Q: The target is the PTS sugar transporter subunit IIB from Coriobacteriales, and the binder is an antibody Fv. Residues are numbered sequentially along each chain.
Target sequence: MANKRVIIACGNGVATSTVVAAKVKDYCAANGVSIDVTQCRMIELHDKADDYDLVVTTGKFSDPDIKTPCIMAISLLTGINEEPTLQKIVAALQD
Starting VH and VL: VH: QVQLQQSGAEVMKPGASVKISCKGTGYTFLYASFEWVKQRPGHGLERIGEIIPGSDFTNYNEKFRGKATFTADKSSKTAYMQLSSLTSEDSAVYYCARNTGDGASMAYWGQGTSVTVSS VL: DVLMTQTPLSLPVSLGDQASISCRSSQSLLNSNGTTYLEWYLQKPGQSPKLLIYKVSNRASGVPDRFSGSGSGTDFTLKISRVEAEDLGVYYCFQESYYGATFGGGTKLEIK

Co-folded model of the target and the binder:
């Protein structure tokens, strides 16, 4: 019963993904899902993503060699229509 | 090896627009950021913002919102910055820079592009 | 934006001296993930800037060990244990936070 492992990626502004991380963590906790969050830069995903249960990004990301599901979460930076994104994230983390 | 080659110096009239290119070489064109930095003569460095090719993500420091526009072209491995409505305050050297993986925001720097806005 | 204040503005030294450059932020740079994204750059005369230090204290590849970074929260320091002629130039701190990313105003290292 280890926590689910989520990696959250943005550009150089790793600190800007902290807002995303906080929202994801809070929403998951409210829905009974405990997560461990790692923040990285988007360039790092090619090497790190498959060590995690879910990738969350602030922009589009595609790599055919990566098996971990990826959810684009720009709505969590803008604050517009956040709920559907958060619901997808919780659903991806529930078996 | 990452190398960044910027376009040449520009002399522009007030009110015009200019487009500066930054061509990156190497495997990491997609998903690494291109940072843009301004340096007026006798002044320090100012960060303008970033674009991440492939992701459609851009961010601009507030001072430059509406002044600078970033684009990128995957096929030529080139990032662009357009400066609009030029004034004498836009006369500067402009740098592009790129991040590394676990490392710093701006590990690789272009040689700079001088823009002079003449009255 | 986070204001980054560097002191001194100009630092004249003799070769072989220790140099110490301060960078102070208007808000804490500690990320909730426990990391501080504070970097140091050197711009030598006539050259593009070059990365020296990232994440407060990590030297970039090829940077001599006479350069060291330290600090936390709002107060950060770059030290050069023995200044060499090649160290001339302007040193900038740089931060990333929720409020964007900004440079300090610069510190000019001058050999007397």
């Amino acid at each position: 019963m280890a926590n689910k492992r989520v990696i959250i990626a943005c550009g150089n502004g790793v600190a800007t993904s902290t807002v995303v991380a906080a929202k994801v963590k809070d929403y998951c906790a409210a829905n009974g899902v405990s997560i461990d969050v790692t923040q990285c830069r988007m360039i790092e995903l090619h090497d790190k993503a498959d060590d995690y249960d879910l990738v969350v990004t602030t922009g589009k990301f595609s790599d055919p060699d990566i098996k971990t599901p990826c959810i684009m979460a720009i709505s969590l930076l803008t604050g517009i229509n956040e709920e559907p994104t958060l619901q997808k994230i919780v659903a991806a983390l529930q078996d | 090896q990452v190398q960044l080659q910027q376009s040449g110096a520009e002399v522009m009239k007030p009110g015009a627009s200019v487009k500066i290119s930054c061509k990156g070489t190497g495997y990491t064109f997609l998903y690494a950021s291109f940072e843009w930095v301004k340096q007026r003569p006798g002044h320090g460095l100012e960060r303008i913002g970033e674009i991440i090719p492939g992701s459609d993500f851009t961010n601009y420091n507030e001072k430059f919102r509406g002044k600078a526009t970033f684009t990128a072209d995957k096929s030529s491995k080139t990032a662009y910055m357009q400066l609009s409505s030029l004034t004498s305050e836009d006369s500067a050297v402009y740098y592009c820079a790129r991040n590394t993986g676990d490392g710093a925001s701006m590990a690789y720097w272009g040689q700079g592009t001088s823009v002079t806005v003449s009255s | 934006d986070v204001l980054m204040t560097q002191t001194p503005l100009s630092l004249p030294v003799s070769l072989g001296d220790q140099a110490s450059i301060s960078c102070r932020s208007s808000q804490s740079l500690l990320n909730s993930n426990g990391t501080t994204y504070l970097e140091w750059y050197l711009q030598k005369p006539g050259q593009s800037p070059k990365l020296l230090i990232y994440k407060v204290s990590n030297r970039a590849s090829g940077v001599p060990d006479r350069f060291s970074g330290s600090g936390s929260g709002t107060d950060f320091t770059l030290k050069i244990s023995r200044v060499e002629a090649e160290d001339l130039g302007v040193y900038y701190c740089f931060q990333e936070s929720y409020y964007g990313a900004t440079f300090g105003g610069g510190t000019k290292l001058e050999i007397k």
All structures and binding outcomes here are computational estimates drawn from predicted interfaces; none has been measured. The first mutant has two swaps in VH: Ala32 to Val in CDR-H1 and Gly54 to Gln in CDR-H2. How does it compare with the start?

A: Predicted binding is much weaker, so the start remains the current lead. There, VH Ala32 rests against the target's Ile43, while VH Gly54 only grazes the target's Lys60. The mutant has no reliably modelled pose, so there are no new contacts to read, and the pair can't be separated. Val is only slightly larger than Ala, and just as nonpolar, so the contacts give no clear reason for so large a drop.

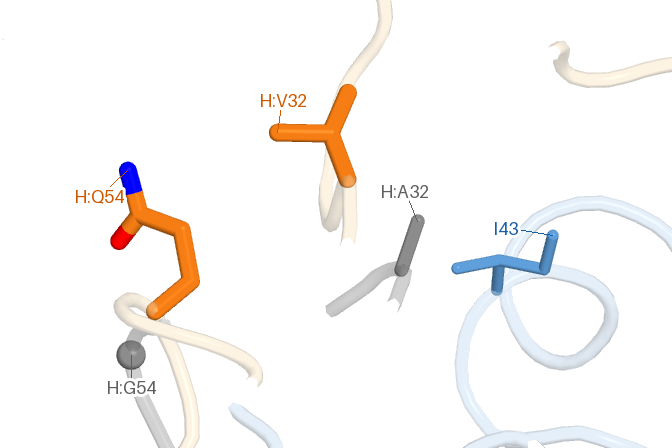
Close-up of VH Ala32 to Val and VH Gly54 to Gln, with the old side chains in gray, the new ones in orange and the target's Ile43 in blue. Here and below, any dashes link polar atoms that lie close in one sampled model; the text goes by what most predictions agree on, which may be fewer bonds.

Q: The next mutant also starts from the original: VH Tyr31 to Phe in CDR-H1 and VH Gly54 to Ser in CDR-H2. What happens?

A: It is far inferior by the score, and the lead stands. VH Tyr31 is a busy residue: it lies against the target's Met42, His46 and Phe61, bonds backbone to backbone with Ile43, and its side chain hydrogen-bonds to the backbone of Ser62. Phe keeps the ring but has no hydroxyl, so losing the Ser62 bond is a likely part of the cost. The model again settles on no dependable pose, and Gly54 to Ser may share the blame.

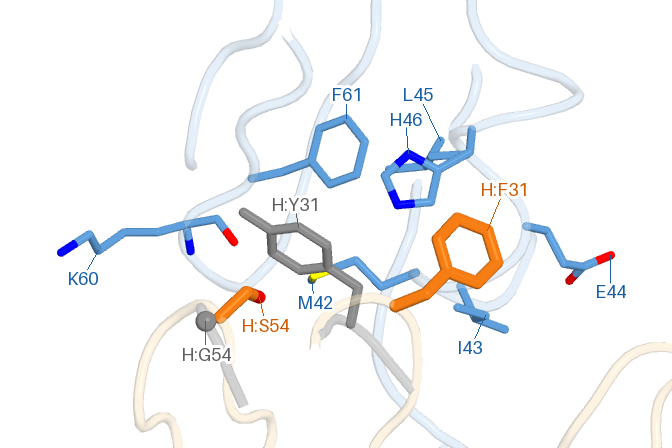
Close-up of VH Tyr31 to Phe and VH Gly54 to Ser, laid onto the earlier design's pose, with the target's Met42, Ile43, Glu44, Leu45, His46, Lys60 and Phe61.

Q: What if VH Tyr31 becomes Glu instead, together with VL Asn33 to Lys in CDR-L1?

A: This mutant is expected to reduce affinity sharply, and it is set aside. Glu offers a negative charge where Tyr had a ring against the target's Met42 and Phe61, a poor match for such nonpolar neighbours. VL Asn33 had only light contact with the target's Val14 and Gln39, so less seems to be at stake there. Still, the pose is unreliable and the two swaps were not tested apart.

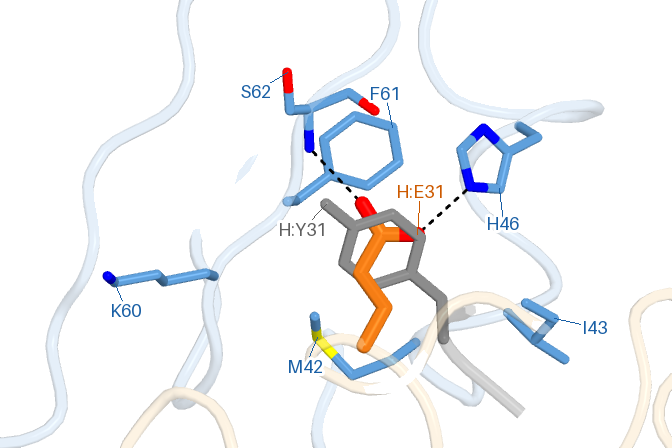
Close-up of VH Tyr31 to Glu, with the target's Met42, Ile43, His46, Lys60, Phe61 and Ser62.

Q: VH Ala32 to Val returns, now paired with VH Gly101 to Pro in CDR-H3. Does the new partner matter?

A: Predicted binding is far stronger, and both swaps carry forward in the new current lead. VH Gly101 merely brushed the target's Ile43 and Glu44; Pro101 sits firmly against Ile43, probably because it brings a nonpolar side chain that Gly lacks. VH Asn99 now reaches Ile43 too, and VL Tyr37 gains contact with the target's Arg41. There are losses: Val32 touches Ile43 only lightly, and VH Ser33 gives up its hydrogen bond to Asn12. Val32 is evidently tolerated here, but its own contribution is unknown.

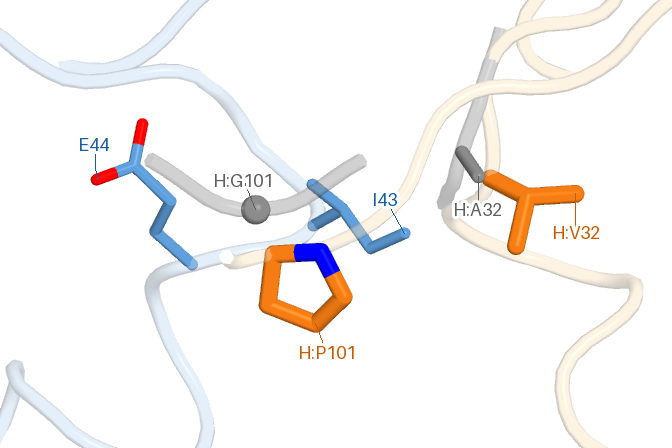
Close-up of VH Ala32 to Val and VH Gly101 to Pro, with the target's Ile43 and Glu44.

Q: Four swaps come next: VH Ile52 to Leu, VH Ser55 to Arg and VH Phe57 to Leu, all in CDR-H2, plus VL Tyr98 to Gln in CDR-L3. How do they fare?

A: Predicted binding is greatly reduced, so none is kept. Leu52 still meets the target's Met42. Arg55 stays beside Gly59 and Lys60 but loses the backbone bond to Lys60, and neighbouring VH Asp56 loses its salt bridge with that same lysine. Placing one positive charge next to another is a plausible reason. Elsewhere, Leu57 moves from the target's Gly11 to Thr58, and Gln98 only skims Ala15 and Thr18, where Tyr98 had fuller contact. Four changes at once leave the blame shared.

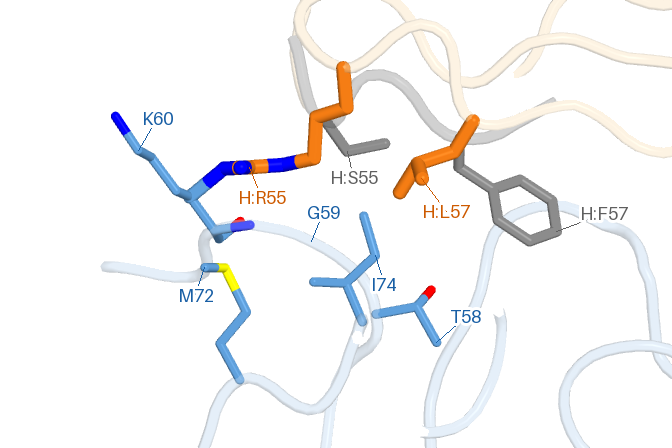
Close-up of VH Ser55 to Arg and VH Phe57 to Leu, with the old binder laid onto the new pose and the target's Thr58, Gly59, Lys60, Met72 and Ile74.

Q: Now two light-chain swaps: VL Asn33 to Tyr in CDR-L1 and VL Tyr98 to Val in CDR-L3. What is the result?

A: The mutant is superior by the score and becomes the current lead, with both swaps retained. VL Asn33 barely met the target's Gln39. Tyr33 lies against Thr18, Ala21 and Val37 and forms a backbone-to-backbone bond with Gln39; its larger aromatic side chain probably accounts for the wider contact. Val98 keeps Thr18 but gives up Ala15. The gain belongs to the pair, though the new contacts gather around Tyr33.

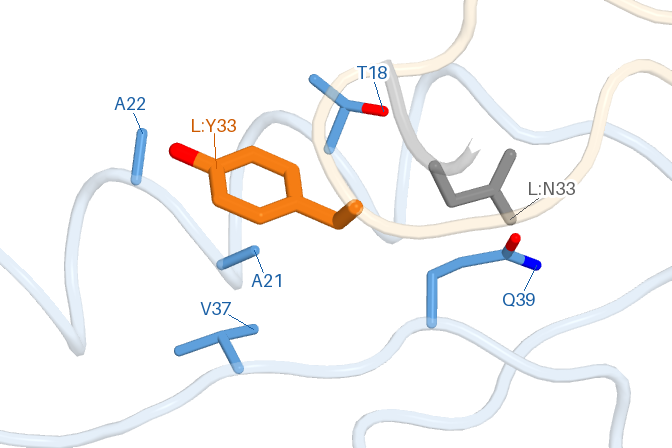
Close-up of VL Asn33 to Tyr, with the target's Thr18, Ala21, Ala22, Val37 and Gln39.

Q: Then VH Glu35 to Pro in CDR-H1, with VL Tyr37 to Phe in CDR-L1?

A: That is predicted to diminish binding severely, and the lead is unchanged. VH Glu35 hydrogen-bonds to the target's Asn12; Pro35 has no steady contact, as expected of a side chain that cannot form such a bond. The heavy chain also loses VH Glu50 against Gly11 and VH Ile52 against Met42. Phe37, by contrast, keeps the contacts Tyr37 made with Val14 and Arg41. The visible damage is therefore on the VH side, although Phe37 is not cleared.

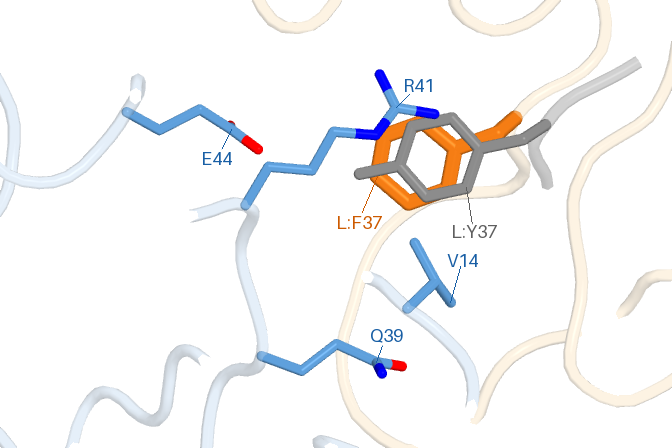
Close-up of VL Tyr37 to Phe, with the target's Val14, Gln39, Arg41 and Glu44.

Q: Another set of four, all in VH: Phe29 to Tyr and Leu30 to Thr in CDR-H1, Ile52 to Val and Ser55 to Ala in CDR-H2. Better or worse?

A: Predicted binding is improved, and all four swaps join the current lead. VH Phe29 had no steady contact, whereas Tyr29 rests against the target's Ile43. Residue 30 touches nothing consistently before or after. Val52 is smaller than Ile and loses Met42, but Ala55 picks up Met42 while keeping Gly59 and the backbone bond to Lys60. The Ser55 side chain's own bond to the Lys60 backbone disappears, seemingly an affordable loss within this set. Which swap helps most cannot be told.

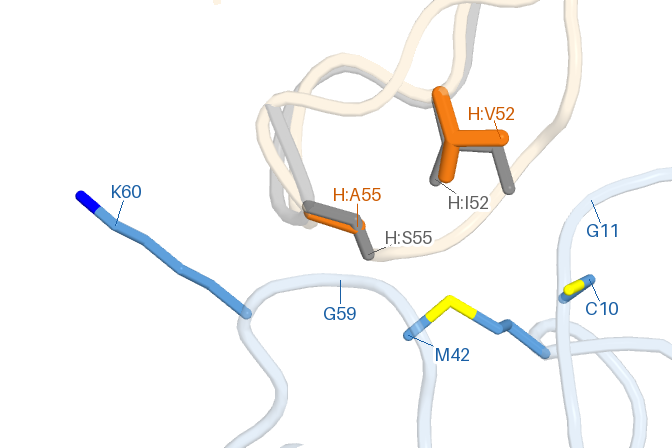
Close-up of VH Ile52 to Val and VH Ser55 to Ala, with the target's Cys10, Gly11, Met42, Gly59 and Lys60.

Q: What about VH Ser105 to Arg in CDR-H3, alongside VL Tyr37 to Phe again?

A: Predicted binding is much weaker, so neither is adopted. VH Ser105 bonds through its backbone to the target's Asn12 and also hydrogen-bonds to Arg41. Arg105 finds a different bond to Asn12 but sits close to Arg41, and repulsion between the two positive charges is a likely penalty. VL Tyr33 also loses its backbone bond to Gln39. Phe37 once more preserves its contacts with Val14 and Arg41, yet again it appears in a losing mutant.

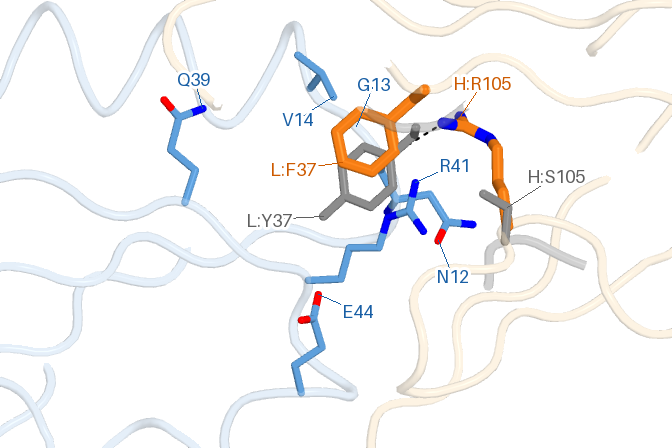
Close-up of VH Ser105 to Arg and VL Tyr37 to Phe, with the target's Asn12, Gly13, Val14, Gln39, Arg41 and Glu44.

Q: Two acids are tried in VH: Ser33 to Asp in CDR-H1 and Asn99 to Glu in CDR-H3. How does the mutant score?

A: It is inferior by a wide margin, and the lead holds. VH Ser33 only brushes the target's Asn12, but VH Asn99 both hydrogen-bonds to Asn12 and lies against it and Ile43. With no trustworthy pose, the new contacts are unknown. One possible reason is crowded negative charge, since VH Glu35 and Glu50 already bond to Asn12.

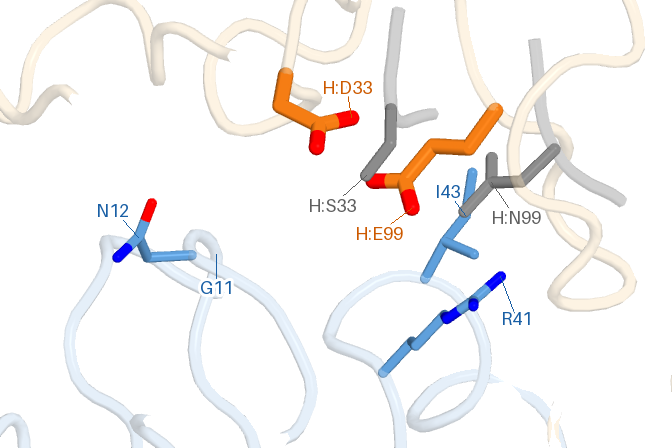
Close-up of VH Ser33 to Asp and VH Asn99 to Glu, with the target's Gly11, Asn12, Arg41 and Ile43.

Q: Next come VH Ser33 to Asn, VH Gly54 to Tyr, VH Ala55 to Trp and VL Asn31 to Tyr. Do the larger side chains help?

A: No, this mutant is expected to reduce affinity heavily. Trp55 touches the target's Gly11, Met42 and Gly59, but the backbone bond to Lys60 is gone; its bulk may be too much for this spot. Tyr54 still only grazes Lys60, and Asn33 has no steady contact. Tyr31 in VL trades a hydrogen bond to Gln39 for contact with Val14. VH Glu35 and Glu50 also lose their bonds to Asn12, so the added contacts come with broken polar ones.

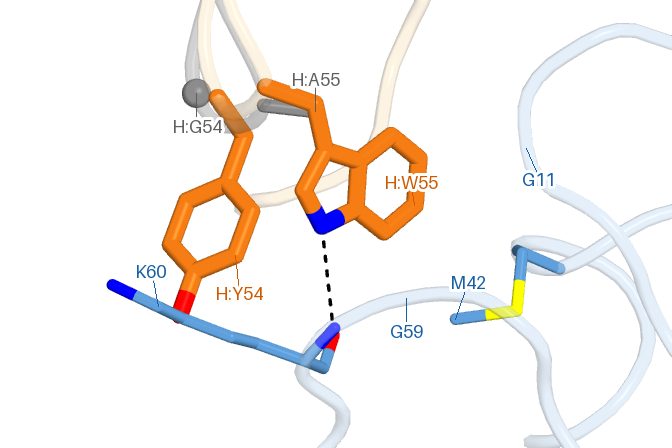
Close-up of VH Gly54 to Tyr and VH Ala55 to Trp, with the old binder laid onto the new pose and the target's Gly11, Met42, Gly59 and Lys60.

Q: In CDR-H3, VH Asn99 becomes Ser and VH Pro101 becomes Tyr. What then?

A: Predicted binding is reduced, though less drastically than in many of the losing mutants, and the lead stays. Ser99 keeps the target's Ile43 but loses both its hydrogen bond and its contact with Asn12, probably because it is shorter than Asn. Tyr101 still meets Ile43. New hydrogen bonds from VH Tyr29 to Asp63 and VL Tyr37 to Gln39 don't make up the difference.

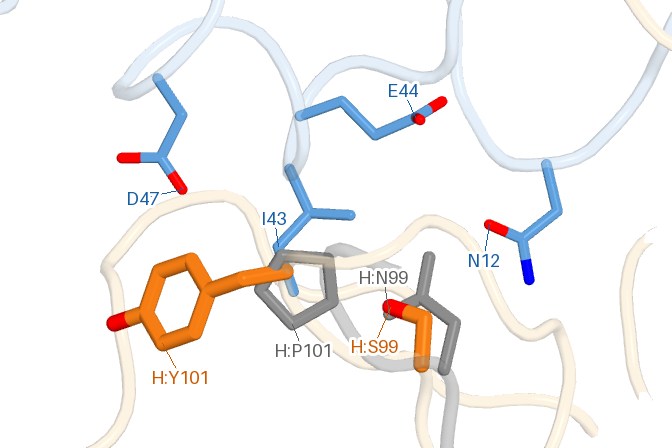
Close-up of VH Asn99 to Ser and VH Pro101 to Tyr, with the target's Asn12, Ile43, Glu44 and Asp47.

Q: Consider VH Gly103 to Leu in CDR-H3 with three VL swaps: Tyr33 to His, Tyr37 to Phe and Ser97 to Ala. Where does that lead?

A: To far weaker predicted binding, with nothing carried forward. In the lead, VH Gly103 makes a backbone hydrogen bond to the target's Arg41, and VL Tyr33 covers Thr18, Ala21, Val37 and Gln39. His is smaller and more polar than Tyr, so it may suit that mostly nonpolar surface less well. VL Ser97 makes only slight contact. The pose is too uncertain to show what changed, and the four swaps cannot be untangled.

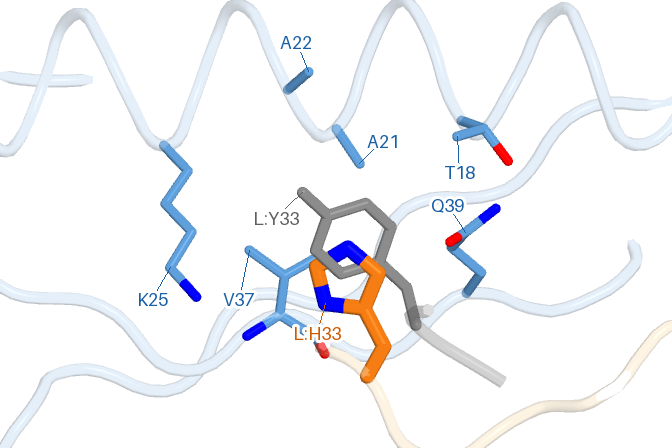
Close-up of VL Tyr33 to His, with the target's Thr18, Ala21, Ala22, Lys25, Val37 and Gln39.

Q: And VH Glu35 to Asn, VH Pro101 to Ile and VH Ala104 to Tyr, with VL Tyr37 to Ile?

A: Much inferior by the score; the lead is untouched. Asn35 loses the bond to the target's Asn12. Ile101 leaves Ile43 and just skims Leu77 and Thr78, while Tyr104 lands on Thr16. Ile37 has no aromatic ring, which may be why it drops Val14 and Arg41 and only grazes Asn12. Contacts shift across both chains, so no single swap can be held responsible.

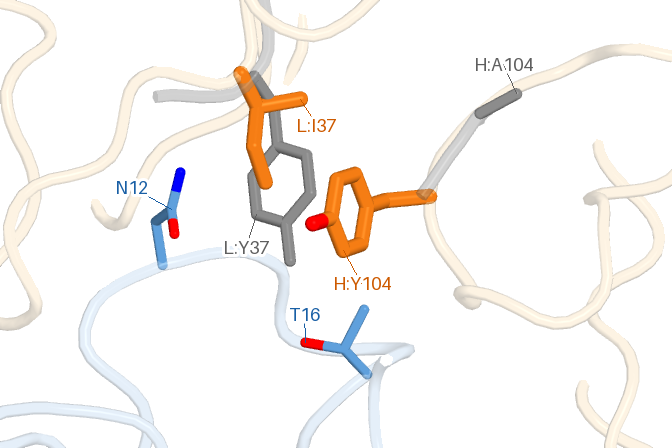
Close-up of VH Ala104 to Tyr and VL Tyr37 to Ile, with the old binder laid onto the new pose and the target's Asn12 and Thr16.

Q: VH Gly103 to Leu comes back, this time with VL Tyr37 to Trp. Is the pairing any better?

A: Predicted binding is still weaker than the lead's, by a plain margin. The contacts don't explain it. Leu103 retains the backbone bond to the target's Arg41 and adds contact with Glu44. Trp37 stays on Val14 and Arg41, and VL Glu96 even gains a salt bridge with Arg41. The only listed loss is Glu96 against Gly13.

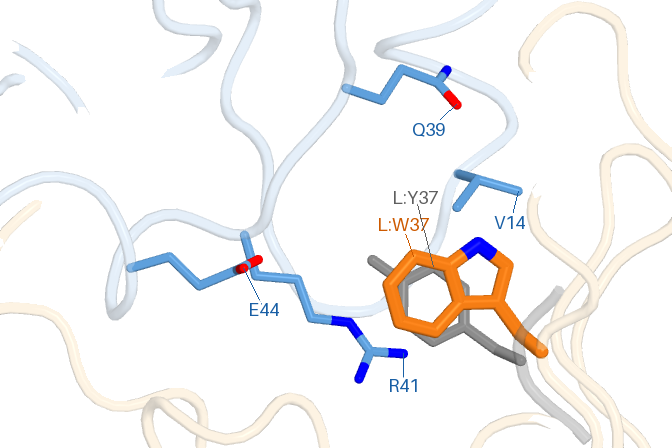
Close-up of VL Tyr37 to Trp, with the target's Val14, Gln39, Arg41 and Glu44.

Q: Last in CDR-H2, VH Gly54 to Pro and VH Ala55 to Gly?

A: This pair is predicted to weaken binding, again plainly rather than severely, and is not kept. Gly55 holds the backbone bond to the target's Lys60 but loses Met42 and Gly59, as might be expected once the side chain is removed. Pro54 only grazes Lys60, just as Gly54 did. VH Phe57 gains Cys10, without rescuing the score.

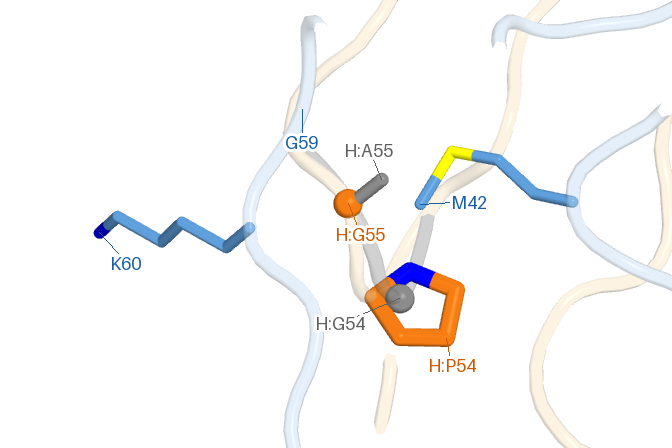
Close-up of VH Gly54 to Pro and VH Ala55 to Gly, with the target's Met42, Gly59 and Lys60.

Q: Which design finishes as the overall best?

A: It is the mutant that brought in VH Tyr29, Thr30, Val52 and Ala55, on top of VH Val32 and Pro101 and VL Tyr33 and Val98. Its predicted binding is far stronger than the start's.
Final VH and VL: VH: QVQLQQSGAEVMKPGASVKISCKGTGYTYTYVSFEWVKQRPGHGLERIGEIVPGADFTNYNEKFRGKATFTADKSSKTAYMQLSSLTSEDSAVYYCARNTPDGASMAYWGQGTSVTVSS VL: DVLMTQTPLSLPVSLGDQASISCRSSQSLLNSYGTTYLEWYLQKPGQSPKLLIYKVSNRASGVPDRFSGSGSGTDFTLKISRVEAEDLGVYYCFQESVYGATFGGGTKLEIK

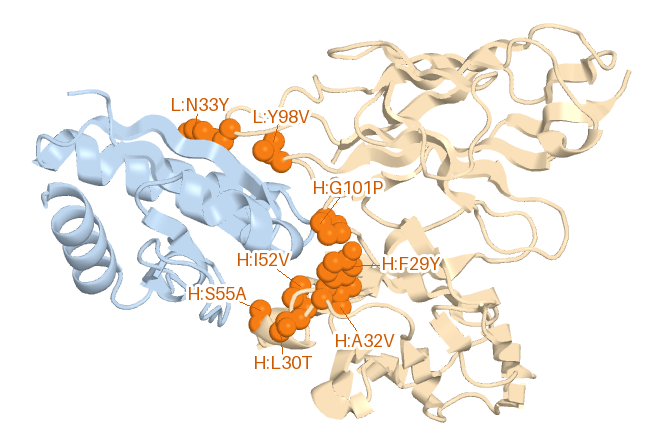
The whole final complex, with the target in pale blue, the binder in pale orange and the side chains that differ from the start as orange spheres.

Q: So what does this target want from a binder?

A: The predictions favor nonpolar and aromatic side chains around the target's Ile43 and Met42: Tyr at VH 29 and 31, Pro at VH 101. Both replacements of Tyr31 lose, as do both of Pro101, always in company. VH 55 favors something small: Ala does well in its set, while Arg, Trp and Gly all appear in losing ones. Beside it, VH Asp56 pairs its negative charge with the target's Lys60.

Around the target's Asn12, the predictions favor keeping polar partners: VH Glu35, Glu50 and Asn99. Near Arg41, they favor VH Ser105 over Arg, and leaving Gly103 alone. On the light chain, Tyr33 suits the patch formed by Thr18, Ala21 and Val37, with compact Val98 beside it. Tyr37 is best left in place, since Phe, Ile and Trp all come in losing mutants, even when the contacts survive.

What to avoid is added positive charge near Lys60 or Arg41, a negative charge at VH 31, and loss of the Asn12 hydrogen bonds. Every swap of VH Gly54 also sits in a losing mutant. Most of these swaps were made in combination, so each lesson is a lead for single-swap tests, not a settled rule.